The starting design was an 83-residue minibinder modelled against the molybdopterin synthase sulfur carrier subunit of Brockia lithotrophica.

Target: MSASSVRVRLFSAVAERVGAREVEVPYREGITVGEIRSALAERYPEARDLWEVSAFAVDEAYASDEDPVSPGSLVAVIPPVSGG

Starting design: SEEEYLRLKAKADKAAAKIDNGEEVTESEIGIMVPYVIYNVVLNPESPLRKNPNLSPEQRAEKDRLKRLVRLVYRELEKKDEQ

Structure prediction before any mutation:
Amino acid sequence: MSASSVRVRLFSAVAERVGAREVEVPYREGITVGEIRSALAERYPEARDLWEVSAFAVDEAYASDEDPVSPGSLVAVIPPVSGG
Amino acid sequence: SEEEYLRLKAKADKAAAKIDNGEEVTESEIGIMVPYVIYNVVLNPESPLRKNPNLSPEQRAEKDRLKRLVRLVYRELEKKDEQ
């Protein structure tokens, strides 16, 4: 398995709730943004009110839940709050 | 409220225009852009980014505009974190 995880960059309130600016989600061939969103919600319940209302980006570009994610890509989570 | 939404939209559009012209935007301007972008991208069920019918040219242009706004917000948030 040449790439075992997807890097996920966290911003603002999501980063604060999780306590990290970057986390990893296990990769599998064909993984989608929606599956990454679900995995994050399951693993980090401390931000459960934010995962479903955050925009996800892949390599700086907006991505919808059905979009696939490549092993070398950076996923970013942008929550609805500006951070203050 | 719809009145507050329209004020946020106007401010977000102005901030995006500043970026288009190569101007720097303030942290306050980013703070306005984020909630506007998130509503239109994630929360609005009528957003062209959430629907996939045969889009009109105008709807496709709006979809492209919203995608660009997400990229601008992302890049400004990265700059903020580098502090």
């Amino acid at each position: 398995m040449s790439a075992s995880s997807v890097r996920v960059r966290l911003f603002s309130a999501v980063a604060e709730r999780v306590g990290a600016r970057e986390v990893e989600v296990p990769y599998r061939e064909g993984i989608t943004v929606g599956e990454i969103r679900s995995a994050l919600a399951e693993r980090y319940p401390e931000a459960r009110d934010l995962w479903e209302v955050s925009a996800f980006a892949v390599d700086e570009a907006y991505a919808s839940d059905e979009d696939p994610v490549s092993p070398g890509s950076l996923v970013a989570v942008i929550p609805p709050v500006s951070g203050g | 409220s719809e009145e507050e939404y329209l004020r946020l939209k106007a401010k977000a559009d102005k901030a995006a225009a500043k970026i288009d012209n190569g101007e720097e935007v303030t942290e306050s301007e980013i703070g306005i852009m984020v909630p506007y972008v998130i509503y239109n991208v994630v929360l609005n069920p009528e957003s062209p980014l959430r629907k996939n019918p045969n889009l009109s040219p105008e709807q496709r242009a709006e979809k492209d505009r919203l995608k660009r706004l997400v990229r601008l917000v992302y890049r400004e948030l990265e700059k903020k974190d580098e502090q």

The binder met the target mainly through its second and third helices. On helix 2, I38 and V42 covered a patch including target V53, A55, I78 and P80. Binder V41, L49 and V70 gathered around target Y62. On helix 3, Y74 and L77 rested on target F11 and I78, flanked by salt bridges to target E60 and R9.

All structures and outcomes were computed, with each effect judged by a structure predictor's rating of the interface and none measured in the laboratory. Each step made substitutions in the parent sequence, the best binder up to that point.

## Step 1: positions 42 and 77

V42→I with L77→F was predicted to diminish binding sharply. In the parent sequence, V42 had touched target V53 and A55, and L77 had touched target F11 and I78. The variant could not be placed reliably on the target, leaving no new contacts to interpret. Both substitutions were discarded.

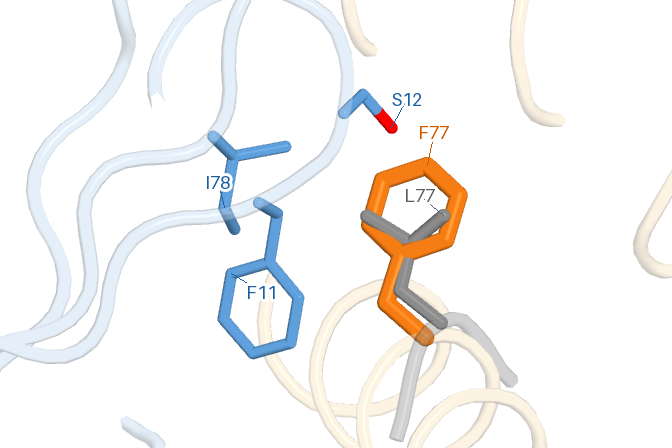
L77→F near target F11, S12 and I78, with the old side chain gray, the new one orange and target residues blue. Throughout, dashed lines are the polar contacts of just the one model drawn; some don't hold up in repeat predictions, and the text doesn't count them.

## Step 2: position 77

L77→I alone underperformed badly in silico and was dropped. Again no trustworthy complex emerged. Isoleucine matches leucine in size but branches closer to the backbone, so the site against target F11 and I78 may have required leucine's particular shape.

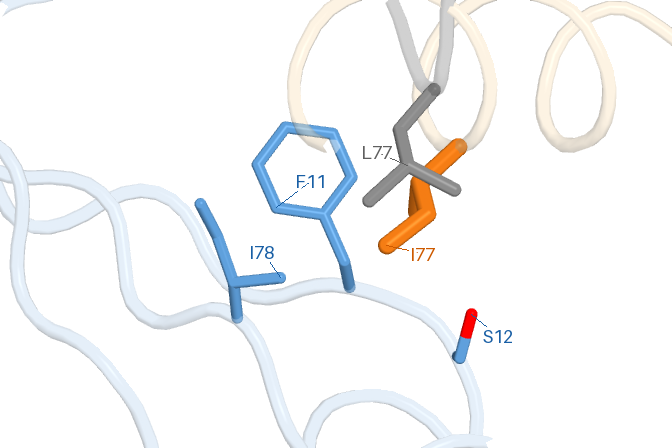
L77→I beside target F11, S12 and I78.

## Step 3: position 38

I38→V was superior by the score and entered the parent sequence. The shorter helix 2 side chain kept target A55, I78 and P80, while exchanging target P79 for S54. Removing one carbon plausibly let the helix settle more comfortably on this patch.

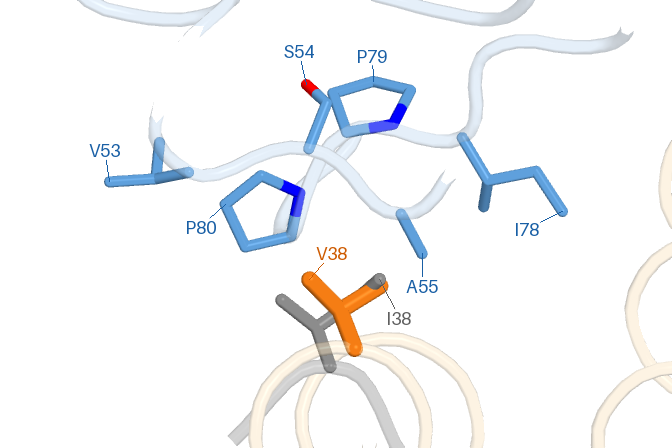
I38→V among target S54, A55, I78, P79 and P80.

## Step 4: positions 34 and 35

Together, V34→Q and P35→N were predicted to boost binding, and both were kept. Binder V34 had lain against target P80, which binder P35 only grazed. Q34 hydrogen-bonded to target S12 and the backbone of P79, and contacted target I78 and V81. N35 lay against target V81 and hydrogen-bonded to its backbone.

Amide side chains suit exposed loop backbone, and these bonds probably outweighed the loss of target A55 contact by binder V38 and V42. Neither substitution could be credited separately.

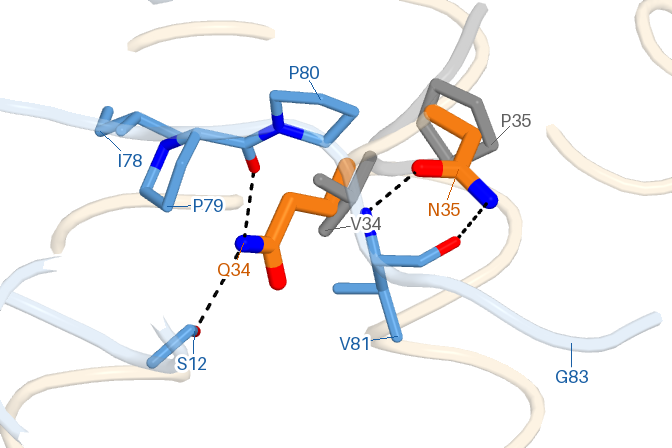
V34→Q and P35→N with target S12, I78, P79, P80 and V81.

## Step 5: positions 41 and 78

The pair V41→R and E78→A was inferior by the score and was set aside. Binder V41 had contacted target A55 and Y62. R41 kept Y62, formed a salt bridge with target D65 and hydrogen-bonded to the target E52 backbone, but approached the like-charged target R37. On helix 3, A78 still touched target F11 but lost glutamate's bridge to target R9. Charge repulsion may have offset the new bonds.

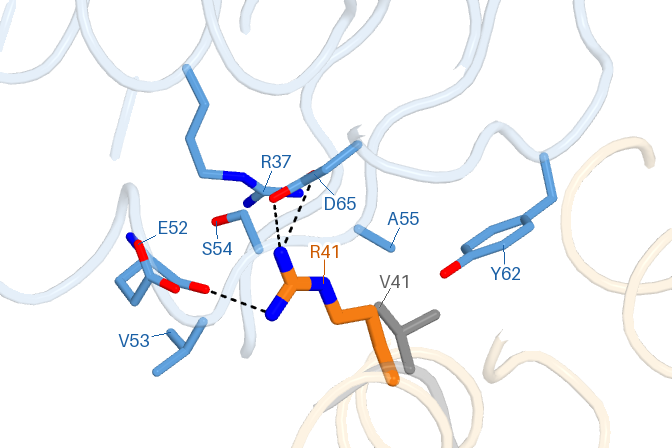
V41→R among target R37, E52, A55, Y62 and D65.

## Step 6: position 42

V42→L underperformed in silico, so valine stayed. Leucine retained the contact with target V53 and added target S54. The contacts alone did not explain the decline.

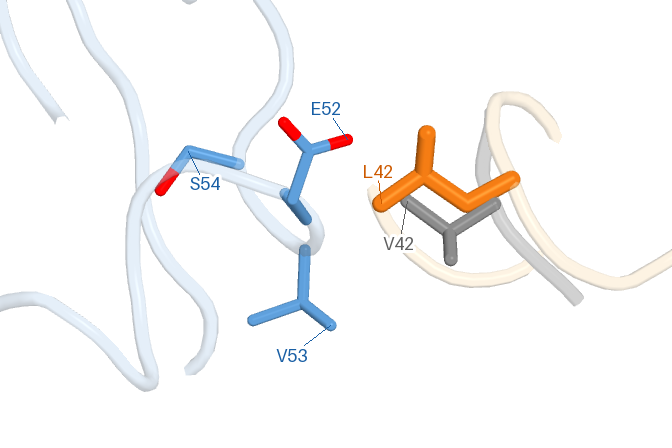
V42→L next to target E52, V53 and S54.

## Step 7: positions 42 and 70

V42→I plus V70→I left predicted binding essentially unchanged and was not adopted. I42 added target S54 to the existing V53 contact, while I70 lay on target Y62 as valine had. Since I42 was tolerated here, L77→F became the likelier cause of the drop in step 1.

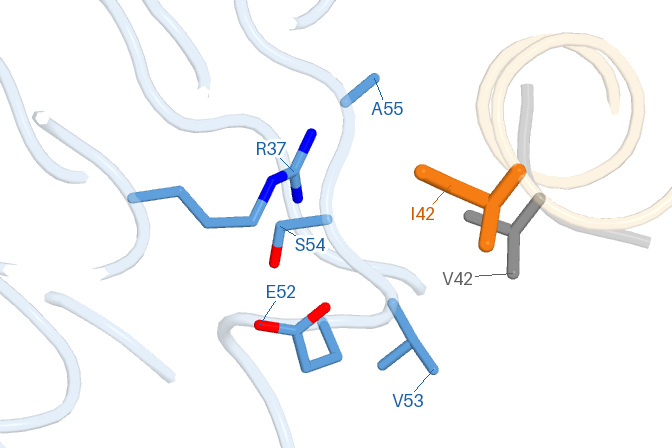
V42→I near target V53, S54 and A55.

## Step 8: positions 34 and 49

Combining Q34→H with L49→F was far inferior by the score, and neither was retained. No dependable binding arrangement was found. Rigid rings had replaced both the glutamine bonded to target S12 and P79 and the loop leucine against target Y62, and either could have been responsible.

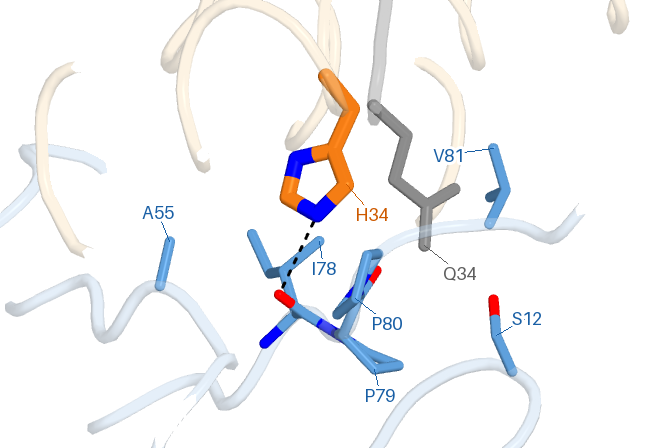
Q34→H with target S12, I78, P79 and V81.

## Step 9: positions 42 and 78

V42→Q with E78→A performed on a par with the parent sequence in silico and was not carried forward. Q42 kept target V53, reached target S54, and hydrogen-bonded to target R37 and the backbone of E52. A78 gave up the salt bridge to target R9 and scarcely reached target F11. The gains and losses may have cancelled, or both may have been minor.

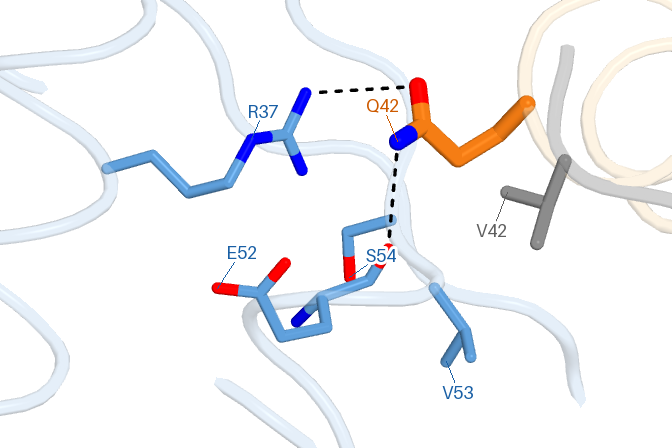
V42→Q beside target R37, E52, V53 and S54.

## Step 10: positions 43 and 78

L43→S and E78→A jointly outperformed the parent sequence in silico and were incorporated. Position 43 had no persistent target contact before or after, and A78 again lost the bridge to target R9 and most contact with target F11. In the binder's loop, L49 gained a backbone hydrogen bond to target Y62. The local contacts offered little explanation, although the R9 bridge from this position was evidently dispensable.

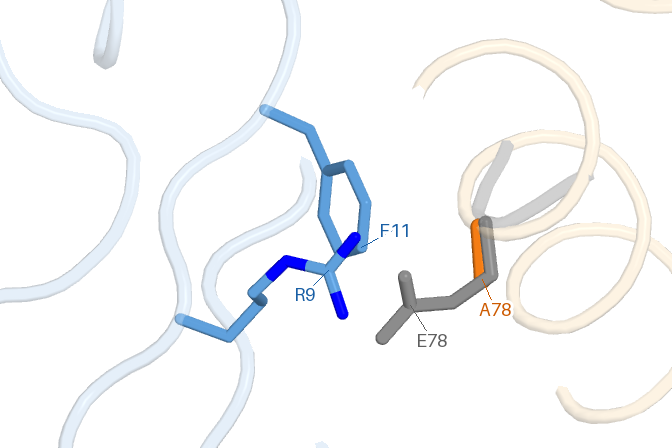
E78→A facing target R9 and F11.

## Step 11: positions 37 and 71

V37→L with R71→K was level by the score, and the parent sequence stood. Neither residue at binder position 37 engaged the target steadily, and K71 only brushed target E60, where arginine had rested. Elsewhere, binder K51 gained a salt bridge to target E66 while the L49 hydrogen bond to target Y62 disappeared, among other shifts that apparently balanced out.

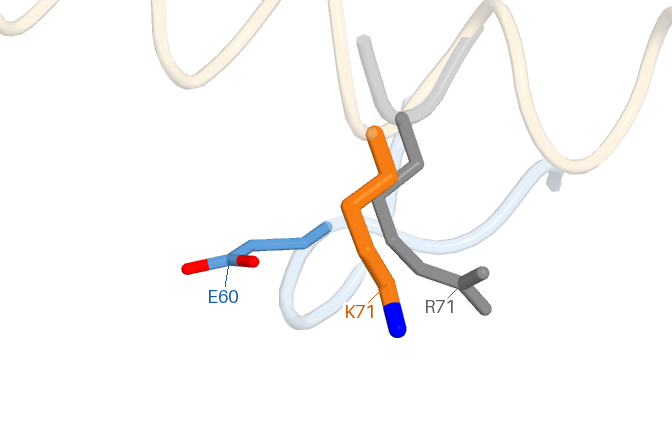
R71→K near target E60.

## Step 12: positions 49 and 74

L49→K together with Y74→F was predicted to boost binding, and both joined the parent sequence. The loop residue left target Y62 and, as lysine, formed a salt bridge with target E66. Target Y62 instead hydrogen-bonded to the backbone of binder P48, and binder R50 reached target A61. F74 preserved tyrosine's contacts with target F11, E60 and A76 without the hydroxyl. A positive charge suited this acidic target loop, though the two contributions were not separated.

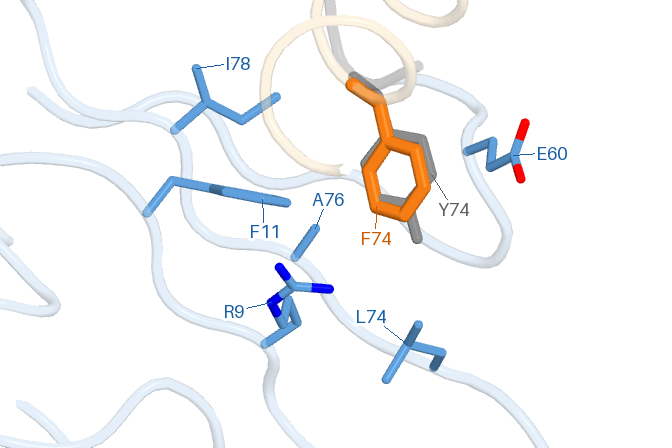
Y74→F against target F11, E60 and A76.

## Step 13: position 74

F74→I made no appreciable difference to predicted binding, and phenylalanine remained. Isoleucine held target F11, E60 and A76 and added target I78. The site therefore seemed to need hydrophobic bulk rather than an aromatic ring specifically.

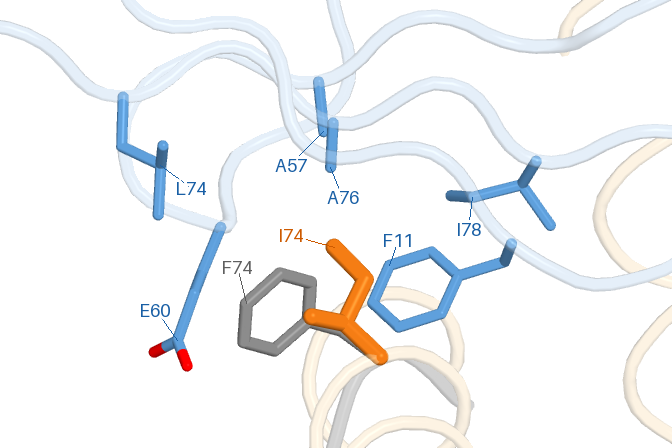
F74→I with target F11, E60, A76 and I78.

## Step 14: positions 38 and 49

V38→L paired with K49→L underperformed heavily in silico and was rejected. L38 gained target S54, A55 and P79 but lost target I78, while binder V42 lost target S54 and A55. L49 returned to target Y62, and both the E66 salt bridge and the hydrogen bond from binder P48 vanished. Crowding at position 38 would agree with step 3, but the lost loop interactions could also have contributed.

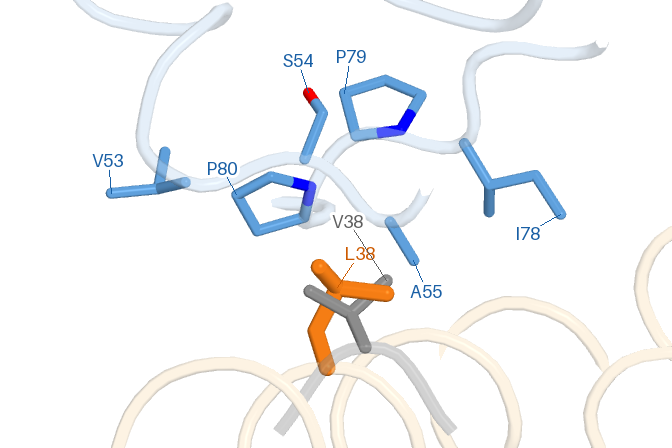
V38→L among target S54, A55, I78, P79 and P80.

## Step 15: positions 70 and 74

V70→F and F74→A in combination were predicted to diminish binding and were not kept. F70 extended beyond target Y62 to A55, A57 and I78. A74, however, lost target E60 and A76 and made only glancing contact with target F11 and I78. A ring one helical turn away apparently could not replace the bulk at position 74, or was itself a poor fit.

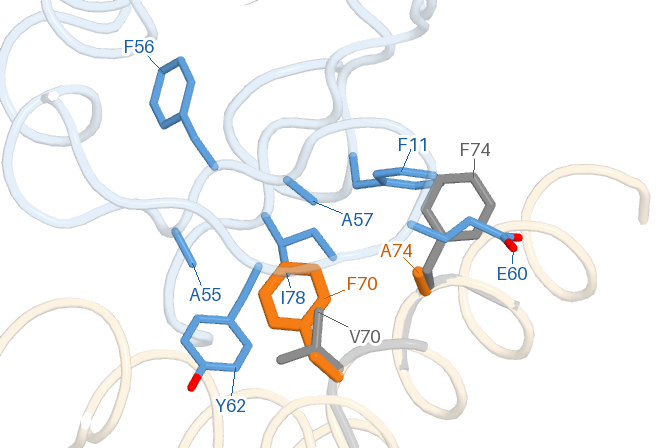
V70→F and F74→A with target F11, A55, A57, Y62 and I78.

## Step 16: positions 41 and 78

V41→W with A78→L was markedly inferior by the score, leaving the parent sequence in place. W41 spread beyond target A55 and Y62 to R37, F56, S64 and their neighbours, with hydrogen bonds to target S54 and Y62. L78 touched target F11, as alanine had. Binder V42 lost target S54 and A55, and binder P48 lost its bond to target Y62, suggesting that the large indole displaced its neighbours.

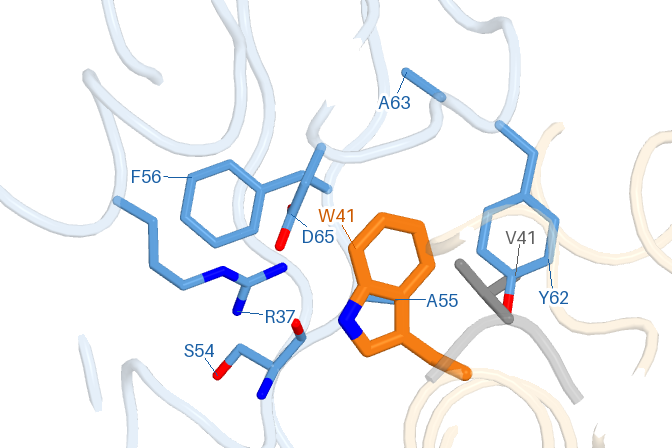
V41→W among target R37, S54, A55, F56 and Y62.

## The final design

The best design came from step 12. It carried V34→Q, P35→N, I38→V, L43→S, L49→K, Y74→F and E78→A, and it far outperformed the starting design in silico, with a confidently predicted interface.

Final design: SEEEYLRLKAKADKAAAKIDNGEEVTESEIGIMQNYVVYNVVSNPESPKRKNPNLSPEQRAEKDRLKRLVRLVFRELAKKDEQ

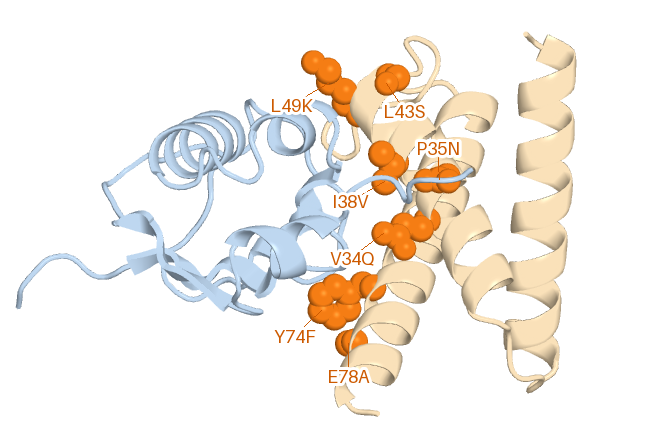
The whole final complex, with the target pale blue, the binder pale orange and side chains that differ from the start as orange spheres.

## What the predictions favored

The predictions favored compact valines at binder positions 38, 41 and 42, over target V53, A55, Y62, I78 and P80, with valine or isoleucine at 70 against target Y62. Around target F11, they favored leucine at 77 and a sizeable hydrophobic residue, phenylalanine or isoleucine, at 74.

At the edges, the preferred design placed amides at 34 and 35 to bond with target S12 and the backbone of P79 and V81, and lysine at 49 opposite target E66. Binder R75 and D81 maintained salt bridges to target E60 and R9, while small residues sufficed at 43 and 78.

The clearest substitutions to avoid were isoleucine at 77 and leucine at 42, each unfavorable alone. Evidence from pairs also argued against bulk at 38 or 41, arginine at 41 near target R37, rings at 34, 49 or 77, and alanine at 74. Additional contacts alone were a poor guide to predicted binding, especially when they came at the expense of neighbouring ones.